The binder covers a surface made of two patches: the exposed face of a helix, and a nearby stretch where a helix end runs into loops rich in acidic residues. The target is a deazaflavin-dependent oxidoreductase of the nitroreductase family, from the Terrabacteria group; the sequence shown may be one domain of it.

Target sequence: MPVIELTTIGRKSGQERAVLLTSPLQEGDTLVVVASRGGDDHHPAWYLNLVQNPQVGVVLKGQPKQQMTARVATSAERERMWPTVTATYKGYAGYQSKTDREIPLVLLEPIS

The binder is an antibody Fv, a heavy chain (H:) paired with a light chain (L:).

Starting design, heavy then light chain: VH: EVQLVESGGGLVKPGGSLRLSCAASGFTFSSSDMHWVRQAPGKGLEWVSSISKAGAITYYADSVKGRFTISRDNSGNSLFLQMNSLRVEDTAVYYCARTVVTESDGRTRRYIDNWGQGTLVTVSS VL: QSVLTQTPSASGTPGQRVTISCSGSRSLIGGPRVYWFQQFPGAAPQLLIYRGDERPSGVPARFSGSKSDTSASLAISGLRSEDEAHYYCAAGEGLGKVLVFGGGTKVTVL

Folding the sequences together gives this model.
């Protein structure tokens, strides 16, 4: 499961904010990340930031920072991907059980 | 106003089949998970089946697995329950119900609200 | 084997406080999807409490809920004759897509 450094633009400050995330699922060059915040009822700040500004920076181990476009998975995409995400890392099912917030999946797509 | 109207109930012999429908109006049907809940005469509520809002994921009580199939038509605002291999213990009023999702100040709540009036299924030999 | 166990009956006189209990596993009751429904004879159930302790708009404040990790309670203060009904606890797993109901409690007003 790759670890990435995701850089978003702070929705209030306008400044870059970085966070380390794991990607439990990849589809081609697209990285899927989970806005779980440990099952908290509130979305993580990085999720709120990328909803406002979908242009994000991504660092994979051994690679330079690249720009990607973030997109929230549609309902149909989430329903399709969630079983694989939770089969890979059961902790995500535990986080989902703690909250009524449907924990979003975010697709980090290459800029073509 | 939100309305859920069940239909398709009736009298059927053991081993028979029925198809229940639930017509939805007054809300965005495709945004709600939907449920079938039944109540045998003089008995409590029993969850039967649920379907996700996009229709991709279905859930069944152990007592109906392999015999009942839940489905939905989001363009037609309809929920269905195909009931095969019916047994006397399936005799009940069948309700459809929805999950309401509300969001306020970054906080989500989920609750089961708006139930239909129910449709009676009688399985009798 | 998901089970919610309710007290089967409760009674009181007008003005009294009646408490109904519901027990279940931590995976059912310990999460946010804990509900109480009121059902009058011949009618569909109606939501009284969600999240274990929250009231929807229009539900009188004399109905209150509380819960621990394995137990939920519904209290009816200032009992009225119109409160005579069946009361069901319920819990939801997996964003409430799998529901479990308790056996119900008949509340009688004497």
């Amino acid at each position: 499961m790759p670890v990435i450094e995701l850089t978003t633009i702070g929705r209030k400050s306008g400044q870059e904010r970085a966070v380390l995330l794991t990607s439990p699922l990849q589809e081609g060059d697209t990285l899927v990340v989970v806005a779980s915040r440990g099952g908290d009822d509130h979305h993580p700040a990085w999720y709120l930031n990328l909803v406002q500004n979908p242009q994000v920076g991504v660092v994979l181990k051994g690679q330079p920072k690249q720009q990607m476009t973030a997109r929230v998975a549609t309902s149909a995409e989430r329903e399709r991907m969630w079983p694989t995400v939770t089969a890979t890392y059961k902790g995500y099912a535990g986080y989902q059980s703690k909250t009524d917030r449907e924990i979003p999946l975010v697709l980090l797509e290459p800029i073509s | 106003e939100v309305q859920l109207v069940e239909s398709g109930g009736g009298l059927v012999k053991p081993g028979g089949s029925l198809r229940l429908s639930c017509a939805a109006s007054g809300f965005t049907f495709s945004s709600s998970d939907m449920h079938w809940v039944r109540q045998a005469p003089g008995k409590g509520l029993e969850w039967v089946s649920s379907i996700s809002k996009a229709g991709a994921i279905t859930y069944y009580a152990d007592s109906v697995k392999g015999r009942f199939t839940i489905s939905r038509d989001n363009s037609g605002n309809s929920l269905f329950l195909q009931m095969n291999s019916l047994r006397v213990e399936d005799t009940a009023v069948y309700y459809c119900a929805r999950t309401v999702v509300t969001e306020s100040d970054g906080r989500t709540r989920r609750y089961i609200d708006n139930w239909g009036q129910g449709t009676l299924v009688t399985v009798s030999s | 084997q998901s089970v919610l166990t309710q007290t089967p009956s409760a009674s009181g006189t007008p003005g009294q406080r009646v408490t109904i209990s519901c027990s279940g596993s931590r995976s059912l009751i310990g999460g946010p999807r804990v509900y109480w429904f009121q059902q009058f004879p011949g009618a569909a159930p109606q939501l009284l409490i969600y999240r274990g302790d929250e009231r929807p708009s229009g539900v009188p404040a004399r109905f209150s809920g509380s819960k621990s990790d394995t137990s939920a309670s519904l209290a009816i203060s200032g009992l009225r004759s119109e409160d005579e009904a069946h009361y069901y606890c319920a819990a939801g797993e997996g964003l409430g897509k799998v529901l479990v109901f308790g056996g119900g409690t008949k509340v009688t007003v004497l």

Residues are numbered sequentially along each chain as shown, not by an antibody scheme. Residues without a prefix belong to the target.

At the start, CDR-H2 lies over the helix carrying A76 and E79, with H:K53 also reaching across to E102. CDR-H3 and the light chain gather around D41 and the stretch from Q96 to E102. Structures and outcomes alike are computed, not measured: a structure prediction model's view of the interface stands in for any binding experiment. The starting design is the first current lead, and each mutant is compared with the lead of its moment.

Mutant 1: H:T102I

Had the binder carried H:T102I, would it be predicted to hold the target more firmly? The mutation swaps a small polar side chain in CDR-H3 for a greasy one, at a position with no steady target contact.

No, less firmly, by a plain margin in the prediction. The lead stays as it is. The new isoleucine has no reliably placed position, and the contacts do not explain the loss.

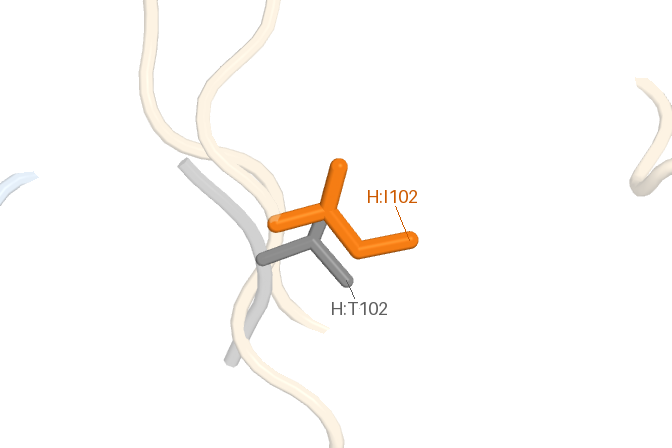
Close-up of H:T102I, with the old side chain in gray and the new one in orange; no target residue is close enough to be drawn. Each close-up shows one of several predicted models, with close polar atoms joined by dashes; a bond that most other predictions lack is treated as absent in the text.

Mutant 2: H:R107G

Compare the H:R107G mutant with the current lead: which is predicted to bind more tightly? H:R107 sits in CDR-H3 and only grazes D41 and H42. Glycine removes its side chain altogether.

Neither; they look equivalent, and the lead is kept. The backbones of H:G107 and H:D105 now hydrogen-bond to H42, H:T108 makes a backbone-to-backbone bond with D41, and H:R109 forms a salt bridge with D41. Meanwhile H:A54 loses its backbone bond to E79. Perhaps these gains and losses roughly cancel.

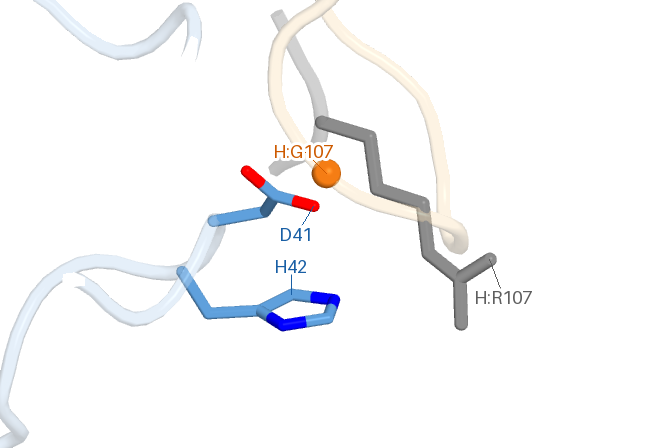
Close-up of H:R107G beside target residues D41 and H42.

Mutant 3: H:A56D

In which direction does H:A56D push predicted binding? H:A56, in CDR-H2, rests against E79 and hydrogen-bonds to it through its backbone. The mutation puts an acid there.

Downward, plainly, so H:A56 remains. The aspartate is not placed with confidence. A likely reason is charge: aspartate and E79 are both negative and should repel.

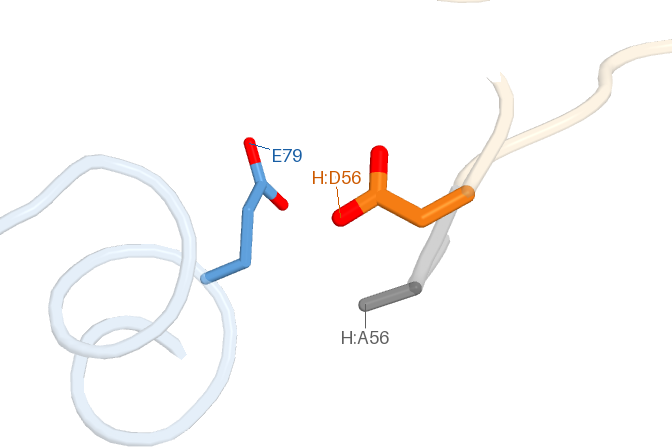
Close-up of H:A56D beside target residue E79.

Mutant 4: H:R110Y + L:L95F

Is H:R110Y + L:L95F expected to increase affinity for the target? H:R110, in CDR-H3, lies against D100 and bonds to it through both its backbone and its side chain. L:L95, in CDR-L3, sits against Q96 and E102.

No; a large decrease is expected, and neither mutation is kept. Neither new aromatic ring settles into a dependable position. Losing arginine's positive charge beside D100 may contribute, but the two mutations come together, so the blame cannot be divided.

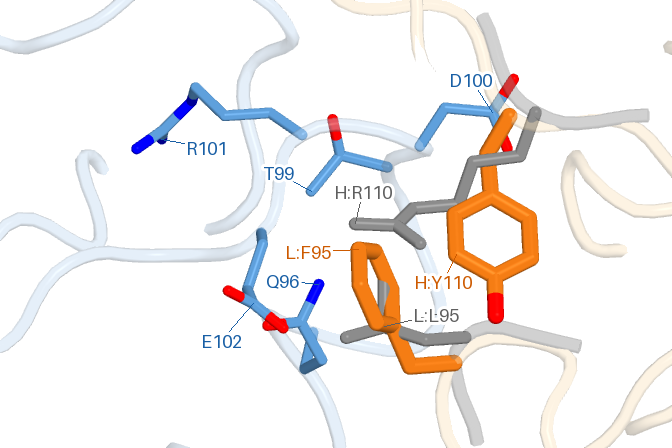
Close-up of H:R110Y and L:L95F, with target residues Q96, T99, D100, R101 and E102.

Mutant 5: H:A54S

Could you be kind and say whether H:A54S is predicted to attach to the target better than before? H:A54, in CDR-H2, nestles against A76 and E79, and its backbone bonds to E79. Serine is only slightly larger, but polar.

No, about as before, and the lead is unchanged. H:S54 hydrogen-bonds to E79 through its side chain, and H:R107 gains a salt bridge with D41. Against that, H:K53 loses its salt bridge with E102 and H:A56 its backbone bond to E79. The new polar contact seems to be offset elsewhere.

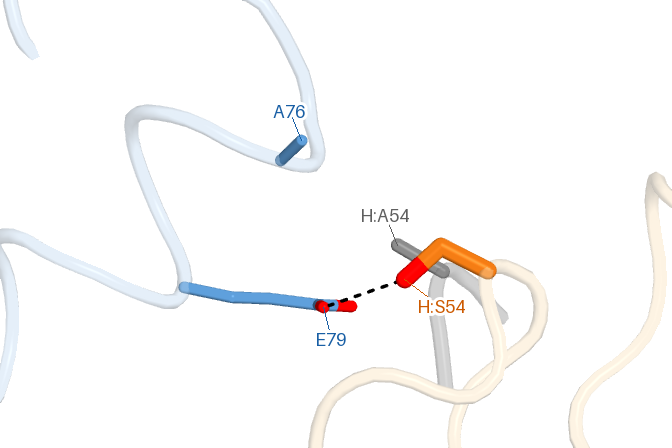
Close-up of H:A54S beside target residues A76 and E79.

Mutant 6: H:D105Y + L:G96V

Does H:D105Y + L:G96V make this a weaker binder, by prediction? H:D105, in CDR-H3, just brushes H42, while L:G96, in CDR-L3, has no steady target contact.

No, a plainly stronger one. This mutant becomes the current lead, carrying H:Y105 and L:V96 forward. Yet neither new side chain makes a steady contact with the target, so the contacts do not explain the gain, nor show which mutation brings it.

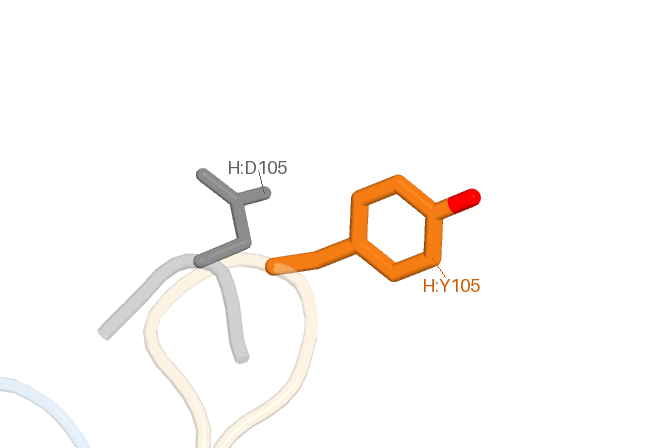
Close-up of H:D105Y; no target residue is close enough to be drawn.

Mutant 7: H:A56N + H:R107K

Had the lead taken on H:A56N + H:R107K, would its predicted grip be firmer? H:A56 still touches E79 and bonds to it through its backbone. H:R107 now makes a salt bridge with D41.

No, far less firm, and both mutations are dropped. H:N56 keeps the old contacts and even adds a side-chain hydrogen bond to E79. H:K107 rests against D41 but no longer forms the salt bridge, which may matter. The pair leaves each mutation's share unknown.

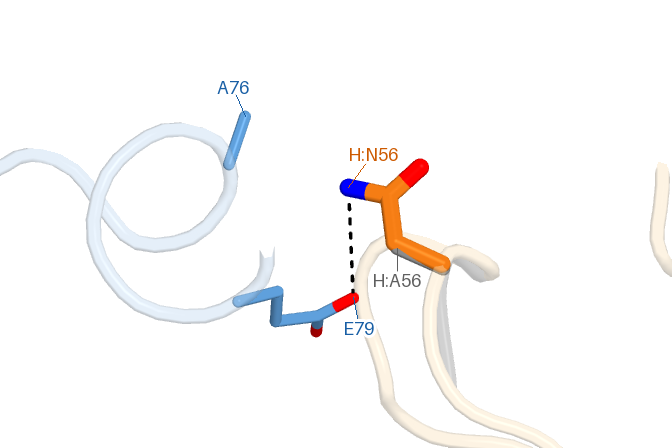
Close-up of H:A56N beside target residues A76 and E79.

Mutant 8: L:R33K

Compare the L:R33K mutant with the current lead: which has the tighter predicted binding? In CDR-L1, L:R33 hydrogen-bonds through its side chain to the backbones of S97 and T99, and forms a salt bridge with D100.

The lead does, plainly, and it keeps its arginine. Lysine retains the charge, the salt bridge and the bond to T99, but loses the one to S97. Arginine can form more hydrogen bonds than lysine, which probably accounts for the difference.

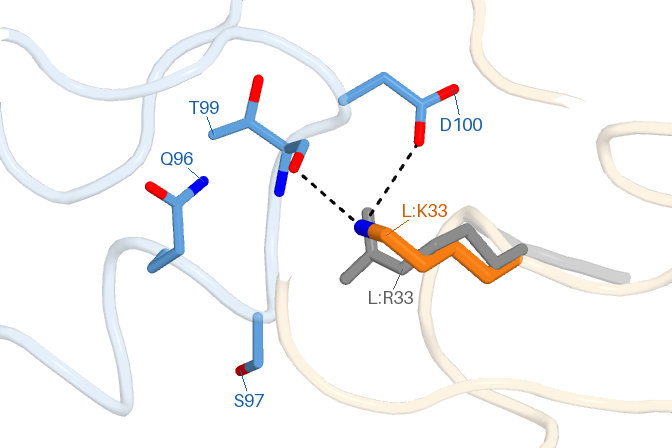
Close-up of L:R33K beside target residues Q96, S97, T99 and D100.

Mutant 9: H:R109H

In which direction does H:R109H move the predicted binding? H:R109, in CDR-H3, makes only a glancing contact with D100.

Nowhere; it stays put, and so does the lead. Histidine has no steady target contact, and neighboring H:R110 loses its backbone bond to D100. Since the old side chain contributes little contact, its replacement may simply matter little.

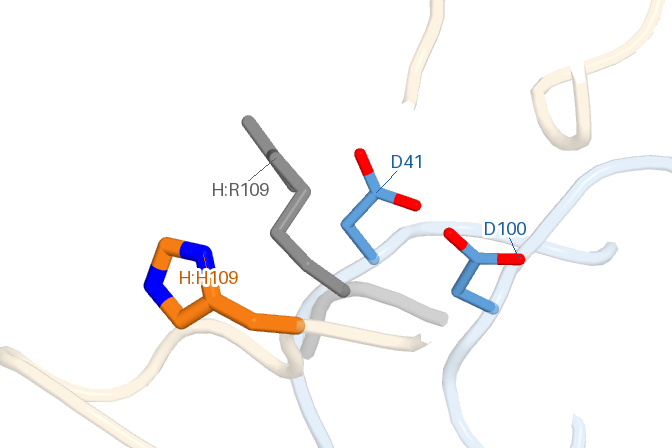
Close-up of H:R109H beside target residues D41 and D100.

Mutant 10: L:R51D

Is L:R51D expected to increase the binder's affinity for the target? L:R51, in CDR-L2, forms salt bridges with both D41 and D100.

No; a large decrease is expected, and the arginine stays. The aspartate has no confident placement. Reversing the charge in front of two acids most likely turns attraction into repulsion.

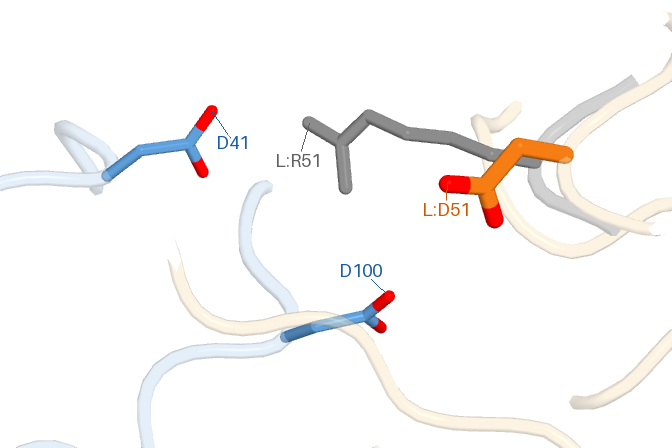
Close-up of L:R51D beside target residues D41 and D100.

Mutant 11: H:S52L

Could you be kind and say whether H:S52L is predicted to improve attachment to the target? H:S52, in CDR-H2, touches E79 and hydrogen-bonds to it.

Yes, it attaches plainly better, and the new current lead carries H:L52. The hydrogen bond goes, but leucine still lies against E79. Nearby, H:I57 gains a backbone bond to E79 and contact with P83, while H:A56 no longer rests on E79. The larger nonpolar side chain may favor this closer fit of H:I57.

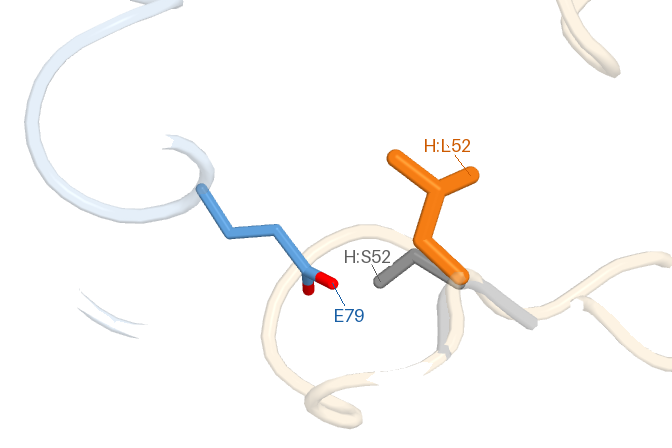
Close-up of H:S52L beside target residue E79.

Mutant 12: H:I57H + H:R109K

Does H:I57H + H:R109K make the lead a weaker binder, as modelled? H:I57, in CDR-H2, sits against E79 and P83, with a backbone bond to E79. H:R109 again only grazes D100.

Yes, far weaker, so neither mutation is carried. Neither new side chain is confidently positioned. Losing isoleucine's nonpolar contact with P83 is a plausible cause, though H:R109K is not tested apart from it.

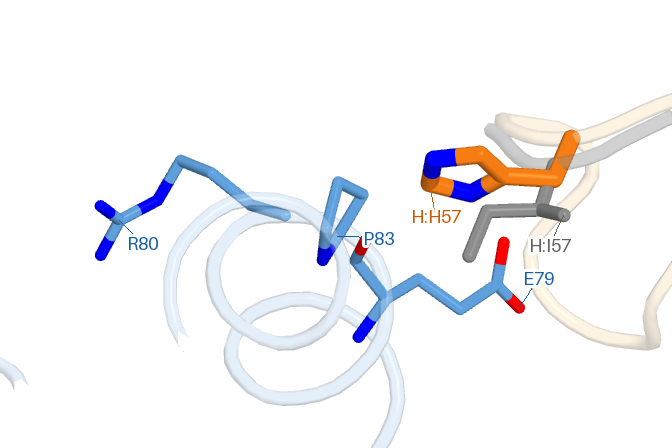
Close-up of H:I57H beside target residues E79, R80 and P83.

Mutant 13: H:A56L

Had H:A56 been leucine, would the predicted hold on the target be firmer? In the current lead, H:A56 keeps only its backbone bond to E79.

Yes, plainly firmer, and H:L56 joins the lead. The backbone bond survives, and leucine now covers A76 as well as E79. The added nonpolar contact with A76 probably helps.

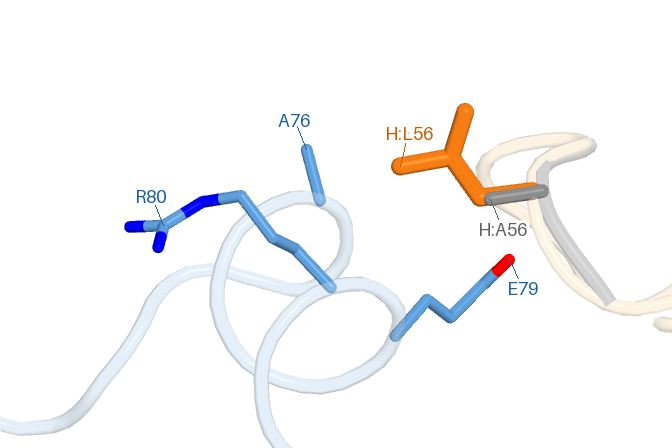
Close-up of H:A56L beside target residues A76, E79 and R80.

Mutant 14: H:A54L

Compare the H:A54L mutant with the current lead: which is predicted to bind more tightly? H:A54 now touches S75, A76 and E79, and its backbone bonds to E79.

The lead does, by a large margin, and it keeps alanine. The leucine finds no confident position. With the helix already so close, the likely problem is size.

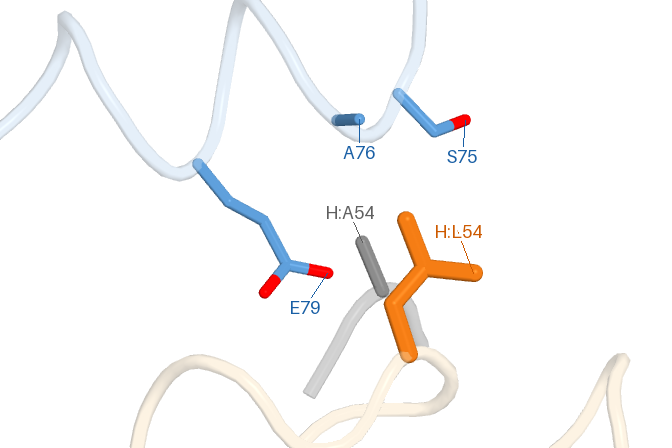
Close-up of H:A54L beside target residues S75, A76 and E79.

Mutant 15: H:L56G + H:I57S

In which direction does H:L56G + H:I57S send predicted binding? H:L56 covers A76 and E79, H:I57 covers E79 and P83, and both bond to E79 through their backbones.

Sharply downward, and the lead stands. Both backbone bonds remain, but the side-chain contacts vanish. The backbone bonds alone are apparently not enough, though the pair cannot show which lost side chain matters more.

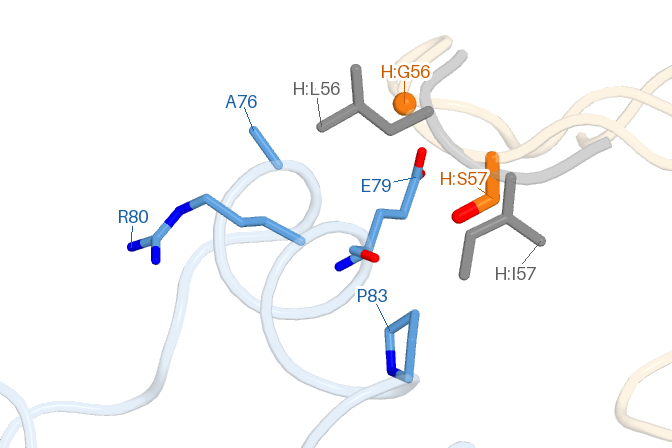
Close-up of H:L56G and H:I57S beside target residues A76, E79, R80 and P83.

Mutant 16: H:L56S + H:R109K

Is H:L56S + H:R109K expected to increase affinity for the target? H:L56 has the contacts just described, and H:R109 still only skims D100.

No; a large decrease is expected, and the lead is unchanged. H:S56 keeps the backbone bond and adds a side-chain one to E79, but loses the contact with A76. H:K109 skims D100 as arginine did. Lost nonpolar contact is the likelier reason, though the mutations are not separated.

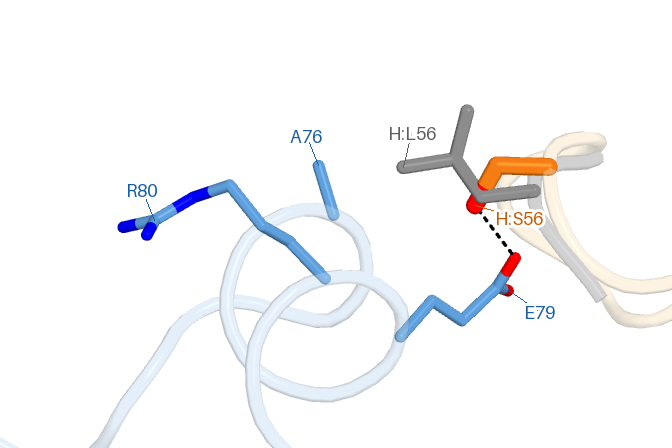
Close-up of H:L56S beside target residues A76, E79 and R80.

The design that remains

The overall best is the lead from H:A56L. It differs from the start by H:S52L, H:A56L, H:D105Y and L:G96V, and is predicted to bind far better.

Final design, heavy then light chain: VH: EVQLVESGGGLVKPGGSLRLSCAASGFTFSSSDMHWVRQAPGKGLEWVSSILKAGLITYYADSVKGRFTISRDNSGNSLFLQMNSLRVEDTAVYYCARTVVTESYGRTRRYIDNWGQGTLVTVSS VL: QSVLTQTPSASGTPGQRVTISCSGSRSLIGGPRVYWFQQFPGAAPQLLIYRGDERPSGVPARFSGSKSDTSASLAISGLRSEDEAHYYCAAGEGLVKVLVFGGGTKVTVL

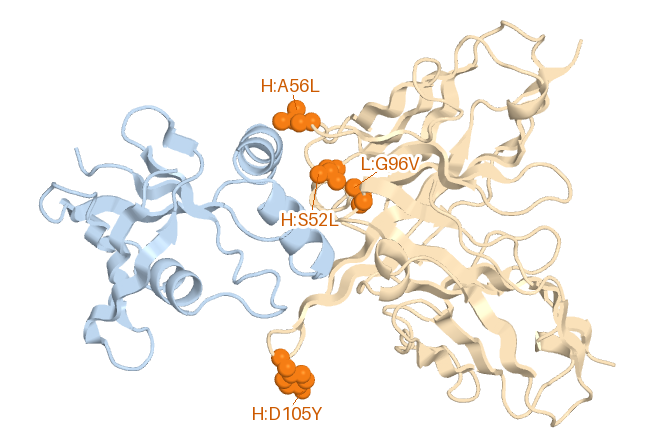
The whole final complex, with the target in pale blue, the binder in pale orange, and the side chains that differ from the start as orange spheres.

What this target wants from a binder

Over the helix, the predictions favor a nonpolar CDR-H2. Leucine suits H:52 and H:56, and isoleucine at H:57 looks valuable, though both of its replacements come with a second mutation. H:54 should stay small: serine is tolerated, leucine is not. At H:56, an extra hydrogen bond to E79 does not rescue the asparagine or serine mutants, and an acid is a poor choice.

Around D41 and D100, the predictions favor positive charge. L:R51 should not become acidic, and L:R33 does better as arginine than as lysine. H:R110 and L:L95 also touch this region and are best left alone, although they are only tested together. H:107 and H:109 are more forgiving, since H:R107G and H:R109H change little; lysine at either appears only in losing pairs, so its own effect is open.

Some lessons lie beyond the contacts. H:T102 is better kept, and H:Y105 with L:V96 helps as a pair, for reasons the modelled interface does not reveal.